Researcher: The target is an ester cyclase from Paludibaculum.

Target sequence: MASNPEILARFIDECWNARNKSIANELLAPDYEHYMPGVEQPTVGPASYQQLVDSFIEGFPDIRFEVEDAFGEGERVCLTWTASGTHKGVFSGLPPTNRSVVIHGVAVARIIDGRIVRIVSMFDNASFTNQLNAPPEKAAESWKATARSAG

Starting minibinder: HIEEIAERYRGMSDKEIERAFLREFREELSYEEAEELARAFLRRGIVDEEVYGKLRIKLIILGQLLANS

Here is the predicted structure of the unmutated complex.
């Protein structure tokens, strides 16, 4: 019988690496909630996670997730991950930049009777944004301008 | 006002709605206004639940990217 950390790790691997997003219908509760930073209301249900996967793969067709650590006690699981990909597609309306990105994140989940009922996700959004917005290859100069400049 | 903006999208394909909605958010609307617009699409039958879910996910993503610029 899989432990709760193993369930969450399998869920991430299946959705993102195996391209088996429909595993969400098996492993997420029907009323599953996903909380993301800066959003007051969660997204709900397995379909919402599948749409999240679709949106990222549309922008980053080669995206992969590395599960670094997964641990927990009882119903609670913490999983750390690194995602990498190349911005080759339109990503939430943003034209492709052809930049490669590496994003770090954490998922804290609650798992009841083998089903994930909630995920709270935290992403390194500042790093992600900086990697997408940095001009090609004036990196040292761009870094100085971007780190200080609002306009 | 949001209801009037929503009606401008009636009859567009799902892909056209997605593209125009994300542009309008990026160029004209606050995040809160864009959330209300997406809800209005659903409420008014301009999109179904599946399309609404897609718009909401992409709005969340784009909103996070713009907040860090």
């Amino acid at each position: 019988m899989a432990s709760n950390p193993e369930i969450l790790a399998r869920f991430i691997d299946e959705c993102w690496n195996a391209r088996n997003k429909s595993i969400a219908n098996e492993l997420l509760a029907p009323d599953y909630e996903h909380y993301m930073p800066g959003v007051e209301q969660p997204t709900v249900g397995p379909a919402s996670y599948q749409q999240l996967v679709d949106s990222f793969i549309e922008g980053f067709p080669d995206i992969r997730f590395e599960v670094e650590d997964a641990f927990g006690e009882g119903e609670r699981v913490c999983l750390t991950w690194t995602a990498s990909g190349t911005h080759k597609g339109v990503f939430s309306g943003l034209p492709p930049t052809n930049r490669s990105v590496v994003i770090h994140g954490v998922a804290v989940a609650r798992i009841i009777d083998g089903r994930i009922v909630r995920i709270v996700s935290m992403f390194d959004n500042a790093s992600f944004t900086n990697q997408l917005n940095a001009p090609p290859e004036k990196a040292a100069e761009s870094w100085k301008a971007t780190a200080r400049s609002a306009g | 006002h949001i209801e009037e903006i929503a009606e401008r999208y009636r009859g567009m394909s799902d892909k056209e709605i997605e593209r125009a909605f994300l542009r309008e958010f990026r160029e004209e609307l606050s995040y809160e206004e864009a959330e209300e617009l997406a809800r209005a699409f659903l409420r008014r039958g301009i999109v179904d639940e599946e399309v609404y879910g897609k718009l909401r996910i992409k709005l969340i993503i784009l909103g996070q990217l713009l907040a860090n610029s």

Modeller: All structures and effects on binding here come from scored predictions of the complex, not from measurements.

Researcher: The first round is K58->Q/I61->A, in the binder's fourth helix. K58 forms a salt bridge with target E58 and contacts S55 and S92, while I61 rests against target F56, F91 and S92. What happens?

Modeller: The variant is far inferior by the score, with no reliable placement on the target. Removing both a charge pair and a hydrophobic anchor probably costs too much, though their shares can't be separated.

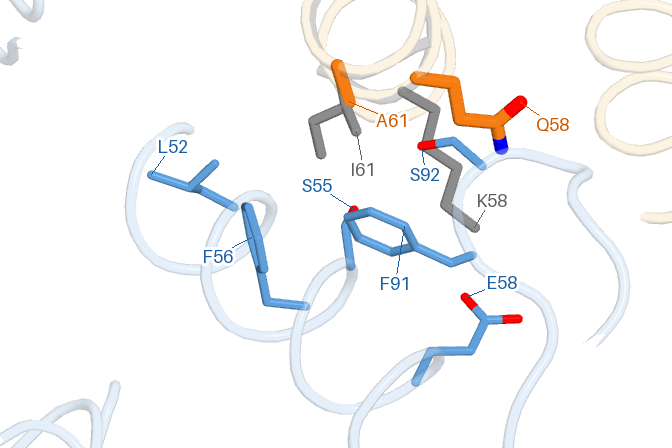
I61->A/K58->Q laid onto the earlier pose near target F56, E58, F91 and S92, with old side chains gray, new ones orange and target residues blue. Here and below, any dashes link polar atoms that lie close in one sampled model; the text goes by what most predictions agree on, which may be fewer bonds.

Researcher: What about I57->M/Q64->M/L65->I/S69->Q? On the target, I57 touches T43, Q51 and L52, Q64 hydrogen-bonds to the P37 backbone, L65 meets F91, L94 and F128, and S69 grazes T129 and N133.

Modeller: This is superior by the score and becomes the best design so far. M57 adds target S48, M64 lies against V39, I65 keeps F91 and L94, and Q69 hydrogen-bonds to N133. Binder R26 also gains a hydrogen bond to the target's G93 backbone. Better hydrophobic fit may contribute, but no single substitution can take the credit.

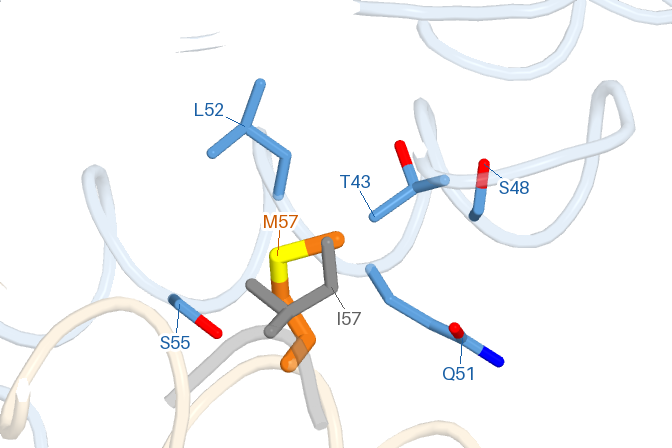
I57->M beside target T43, S48, Q51 and L52.

Researcher: Next is K54->Q/R56->H/K58->A/I60->P. K54 and R56 only brush target Q51 and T43, K58 pairs with target E58, and I60 touches target V39.

Modeller: By the score it is far inferior, and the binder finds no dependable pose. Proline likely disrupts the main binding helix, and alanine cannot form the salt bridge.

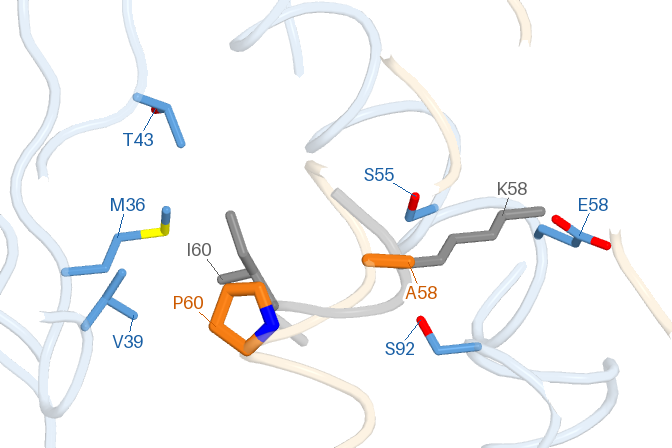
I60->P/K58->A laid onto the earlier pose near target V39, S55, E58 and S92.

Researcher: And I61->Y/I65->L? I61 sits among target L52, F56, F91 and S92, and I65 against F91 and L94.

Modeller: That pair is far inferior, with no trustworthy pose. Leucine was accommodated at 65 in the starting design, so the bulky tyrosine is the likelier cause.

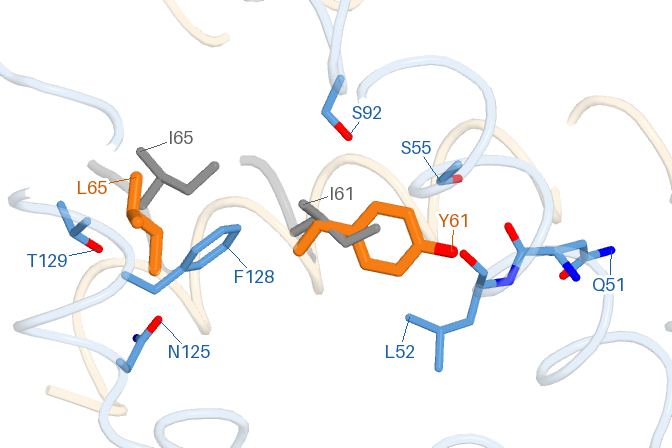
I61->Y/I65->L laid onto the earlier pose near target L52, S92, F128 and T129.

Researcher: How does G53->S/I65->A fare? G53 just reaches target Q51, and I65 covers target F91 and L94.

Modeller: It scores as far inferior. The new serine hydrogen-bonds to target Q51, and A65 keeps F91 and gains a backbone hydrogen bond to T129, but loses L94. Binder K58 also packs less against the target. The new polar contacts apparently don't make up for the lost packing.

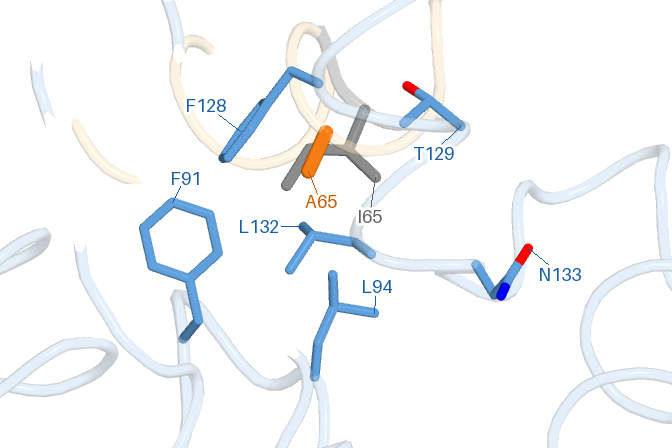
I65->A near target F91, L94 and T129.

Researcher: R26->M changes the binder's second helix, where the arginine hydrogen-bonds to the backbone of target G93.

Modeller: The result is far inferior by the score. M26 lies against target A140 and W143 instead, and binder L22 loses G93 too. A polar side chain may suit this edge better, since methionine cannot donate a hydrogen bond.

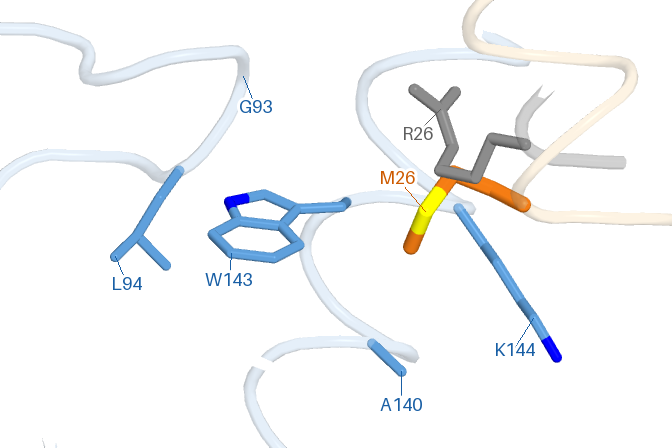
R26->M with target G93, A140 and W143.

Researcher: What does I61->Y do alone, in that pocket of target L52, F56, F91 and S92?

Modeller: It is far inferior, and no convincing complex is predicted. Tyrosine is therefore enough to account for the earlier pair's result. Its ring probably crowds the pocket while burying a hydroxyl.

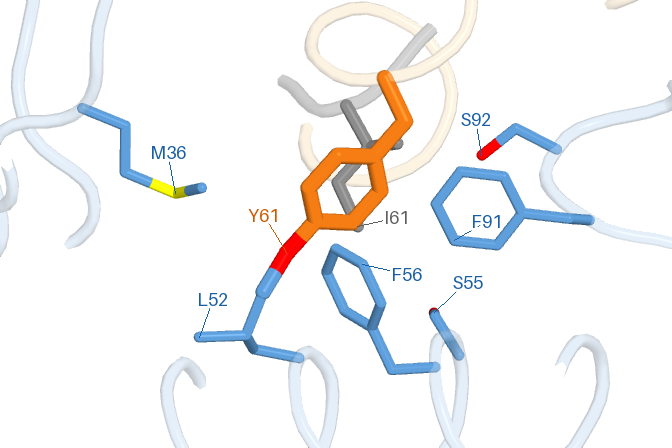
I61->Y among target L52, F56, F91 and S92.

Researcher: Then E28->N/M57->I. E28 has no lasting target contact, and M57 touches target T43, S48, Q51 and L52.

Modeller: The score is about level, so the best design so far stands. I57 keeps those contacts except S48, suggesting either hydrophobic residue serves. Binder R26 loses its hydrogen bond to target G93 here without evident cost, so that bond alone may not explain the R26->M result.

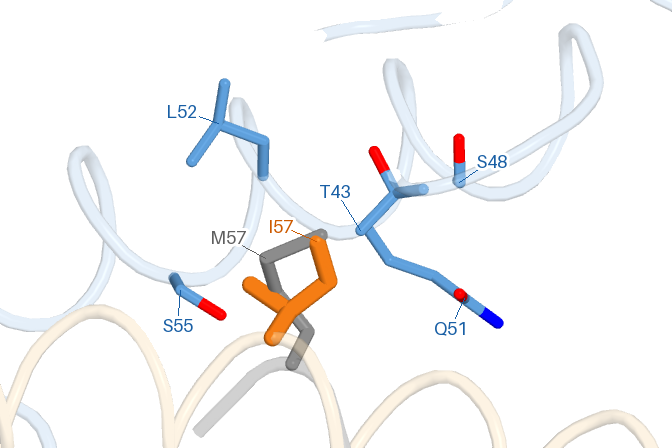
M57->I beside target T43, S48, Q51 and L52.

Researcher: E35->S/L59->K involves the binder's third and fourth helices, and neither old residue steadily touches the target. What comes of it?

Modeller: The design is superior by the score, and both substitutions are carried forward. Neither new residue makes a steady contact, though binder N68 now touches target A126. The contacts offer little explanation. An effect on the binder's own fold or charge is possible.

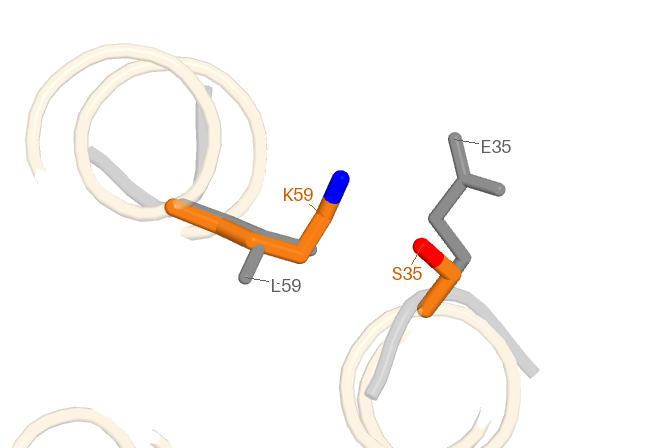
E35->S/L59->K, with no target residue near enough to draw.

Researcher: Now R26->H/I61->F. R26 bonds to the target's G93 backbone, and I61 fills the pocket by target L52, F56, F91 and S92.

Modeller: This one is inferior. H26 only skims target L94, while F61 reaches M36 but gives up S92. Binder M64 and N68 lose contacts with target N125, and M64 with V39. The ring may nudge the helix out of position, although the histidine could also matter.

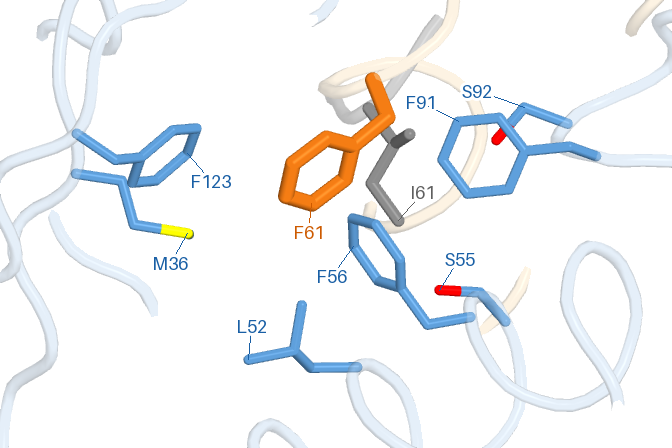
I61->F among target M36, L52, F56 and F91.

Researcher: And I61->L, replacing the isoleucine in that same target pocket?

Modeller: It is roughly equal by the score, and I61 stays. Leucine keeps target L52, F56 and F91, with small rearrangements at binder M64 and I65. An aliphatic side chain of this size seems to fit with either branching pattern.

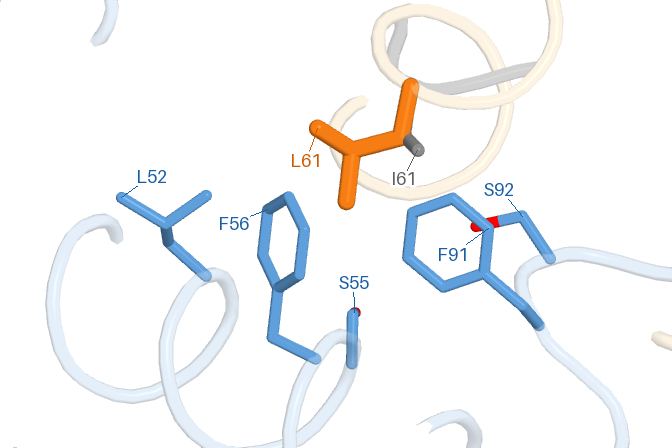
I61->L near target L52, F56, F91 and S92.

Researcher: What about E27->M/M64->I? E27 makes no steady contact. M64 now touches target V39, F123 and N125, with a backbone hydrogen bond to N125.

Modeller: By the score, far inferior. M27 stays off the target, and I64 keeps V39 and N125 but loses F123 and the hydrogen bond. The shorter, branched side chain may lack the reach, though the substitution at 27 could contribute.

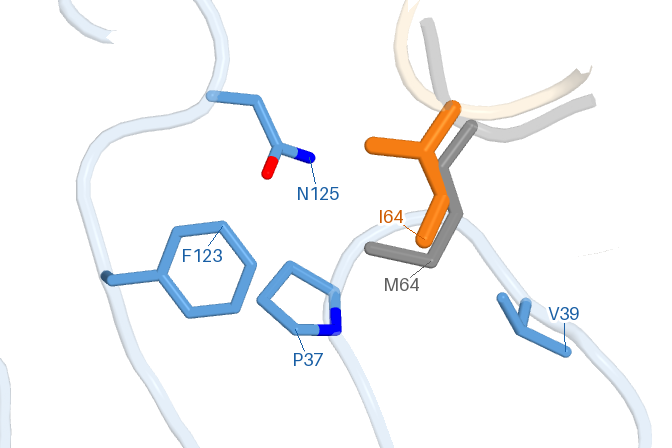
M64->I near target V39, F123 and N125.

Researcher: A38->L is in the binder's third helix, where the alanine has no regular contact with the target.

Modeller: It proves superior by the score and becomes the best design so far. The leucine has no regular target contact either, so the interface doesn't explain the gain. It might pack the binder's helices together more firmly.

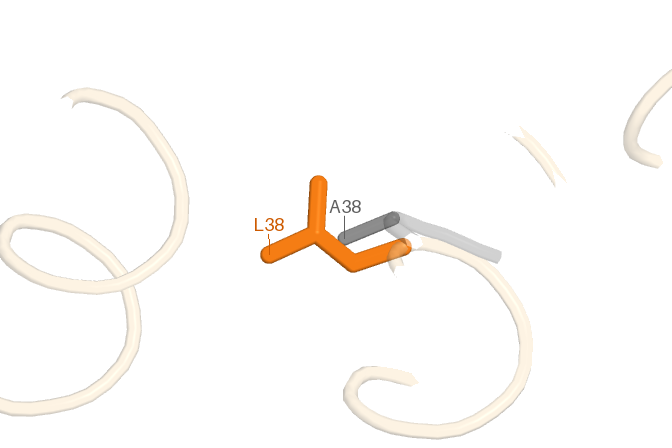
A38->L, with no target residue close enough to show.

Researcher: Next, M64->E/N68->R. M64 contacts target V39, F123 and N125, and N68 rests on target N125 and T129.

Modeller: The variant is far inferior. E64 hydrogen-bonds to target N125 but loses both hydrophobic partners, and R68 scarcely reaches T129. Charged side chains probably suit this partly nonpolar surface poorly.

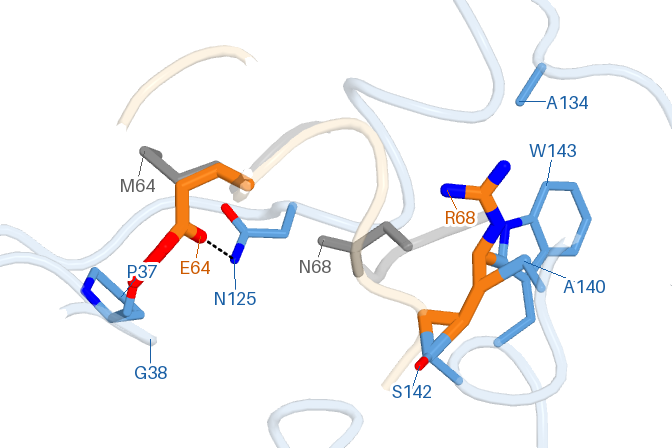
M64->E/N68->R with the old binder laid onto the new pose, near target P37, N125 and W143.

Researcher: How about M64->F alone, at the same site by target V39, F123 and N125?

Modeller: That is inferior by the score. F64 touches target V39 and N125 but loses F123 and the backbone hydrogen bond, and binder I61 loses target L52. Being hydrophobic is apparently not enough, and methionine's flexibility may be what fits.

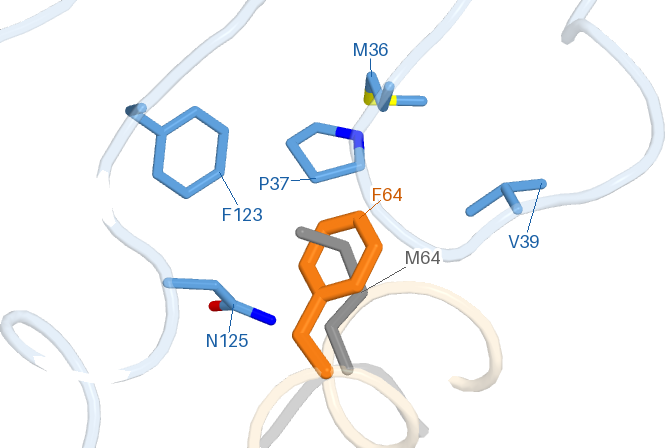
M64->F near target V39, F123 and N125.

Researcher: Take K54->R/M57->L/I61->V/Q69->D. K54 and Q69 lightly touch target Q51 and N133, M57 spans target T43, S48, Q51 and L52, and I61 occupies its pocket.

Modeller: It comes out far inferior, without a credible pose. Valine may underfill the pocket while leucine alters the packing one turn away, but the cause is uncertain with so many substitutions together.

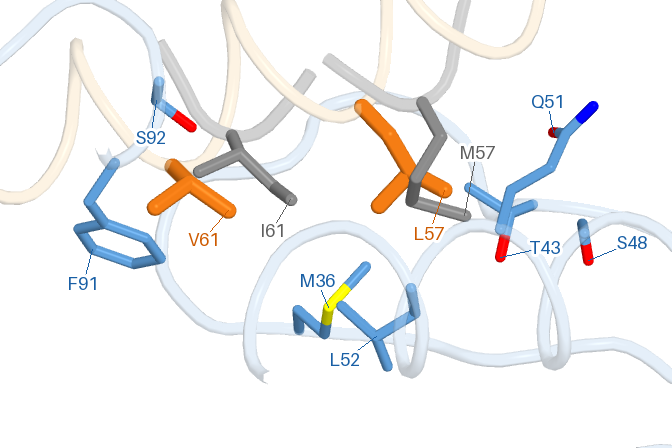
M57->L/I61->V near target T43, Q51, L52 and F91.

Researcher: And E50->P/K58->Y/I61->V/L62->K? E50 has no steady contact, K58 holds target E58 and S92, I61 is in the pocket, and L62 touches target L94.

Modeller: It is far inferior by the score, and the binder's placement is unresolved. The substitutions remove the salt bridge, shrink the anchor, put a charge beside a target leucine and add a proline to the helix. Any of these could contribute.

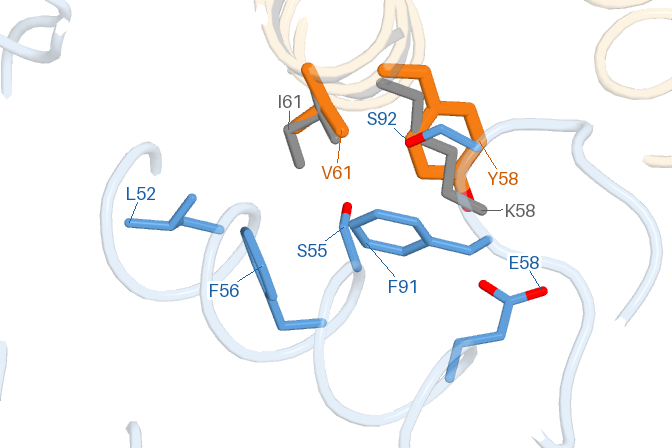
I61->V/K58->Y laid onto the earlier pose near target F56, E58, F91 and S92.

Researcher: What does I61->T do, where isoleucine contacts target L52, F56, F91 and S92?

Modeller: It is inferior. T61 keeps target F91 and hydrogen-bonds to S92, but no longer reaches L52 or F56. Binder K58 also loses its backbone hydrogen bond to S92. A small polar residue seems to leave the hydrophobic pocket partly empty.

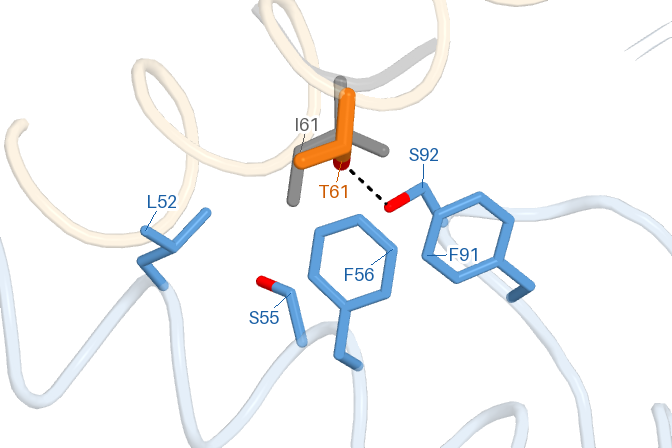
I61->T near target L52, F56, F91 and S92.

Researcher: Which design is best overall?

Modeller: The one carrying E35->S/A38->L/I57->M/L59->K/Q64->M/L65->I/S69->Q. It is far superior to the start by the score, and its interface is predicted with confidence.

Final sequence: HIEEIAERYRGMSDKEIERAFLREFREELSYEEASELLRAFLRRGIVDEEVYGKLRMKKIILGMILANQ

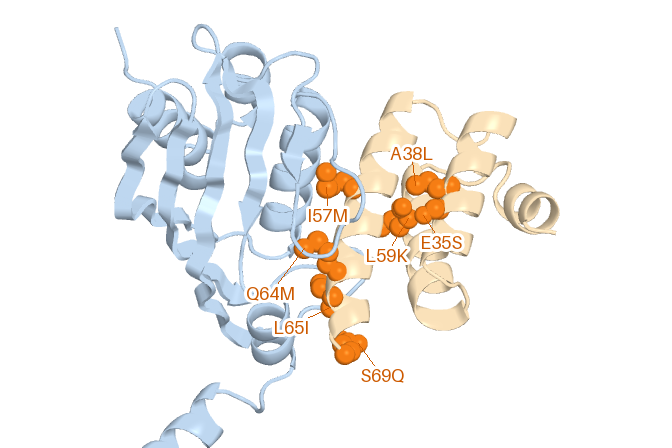
The whole final complex, with the target pale blue, the binder pale orange and side chains that differ from the start as orange spheres.

Researcher: So what does this target want from a binder?

Modeller: The predictions favor an unbroken helix with a hydrophobic face. Binder position 61 takes isoleucine or leucine against target L52, F56 and F91. Position 57 accepts methionine or isoleucine, while 64 does best with methionine, reaching target V39 and F123. Aliphatic residues at binder 60, 62 and 65 cover target V39, F91 and L94.

Around that face, the favored design keeps binder K58 paired with target E58, N68 against target N125 and T129, and L22 and R26 by the target's S92 and G93. Positions off the interface also deserve attention, as L38 and the S35/K59 pair show.

The predictions argue against aromatic or small polar residues at 61, phenylalanine at 64 and methionine at 26. With less certainty, because they came in combinations, they also disfavor proline in the binding helix, losing K58, small residues at 61 or 65, and charges on the hydrophobic face.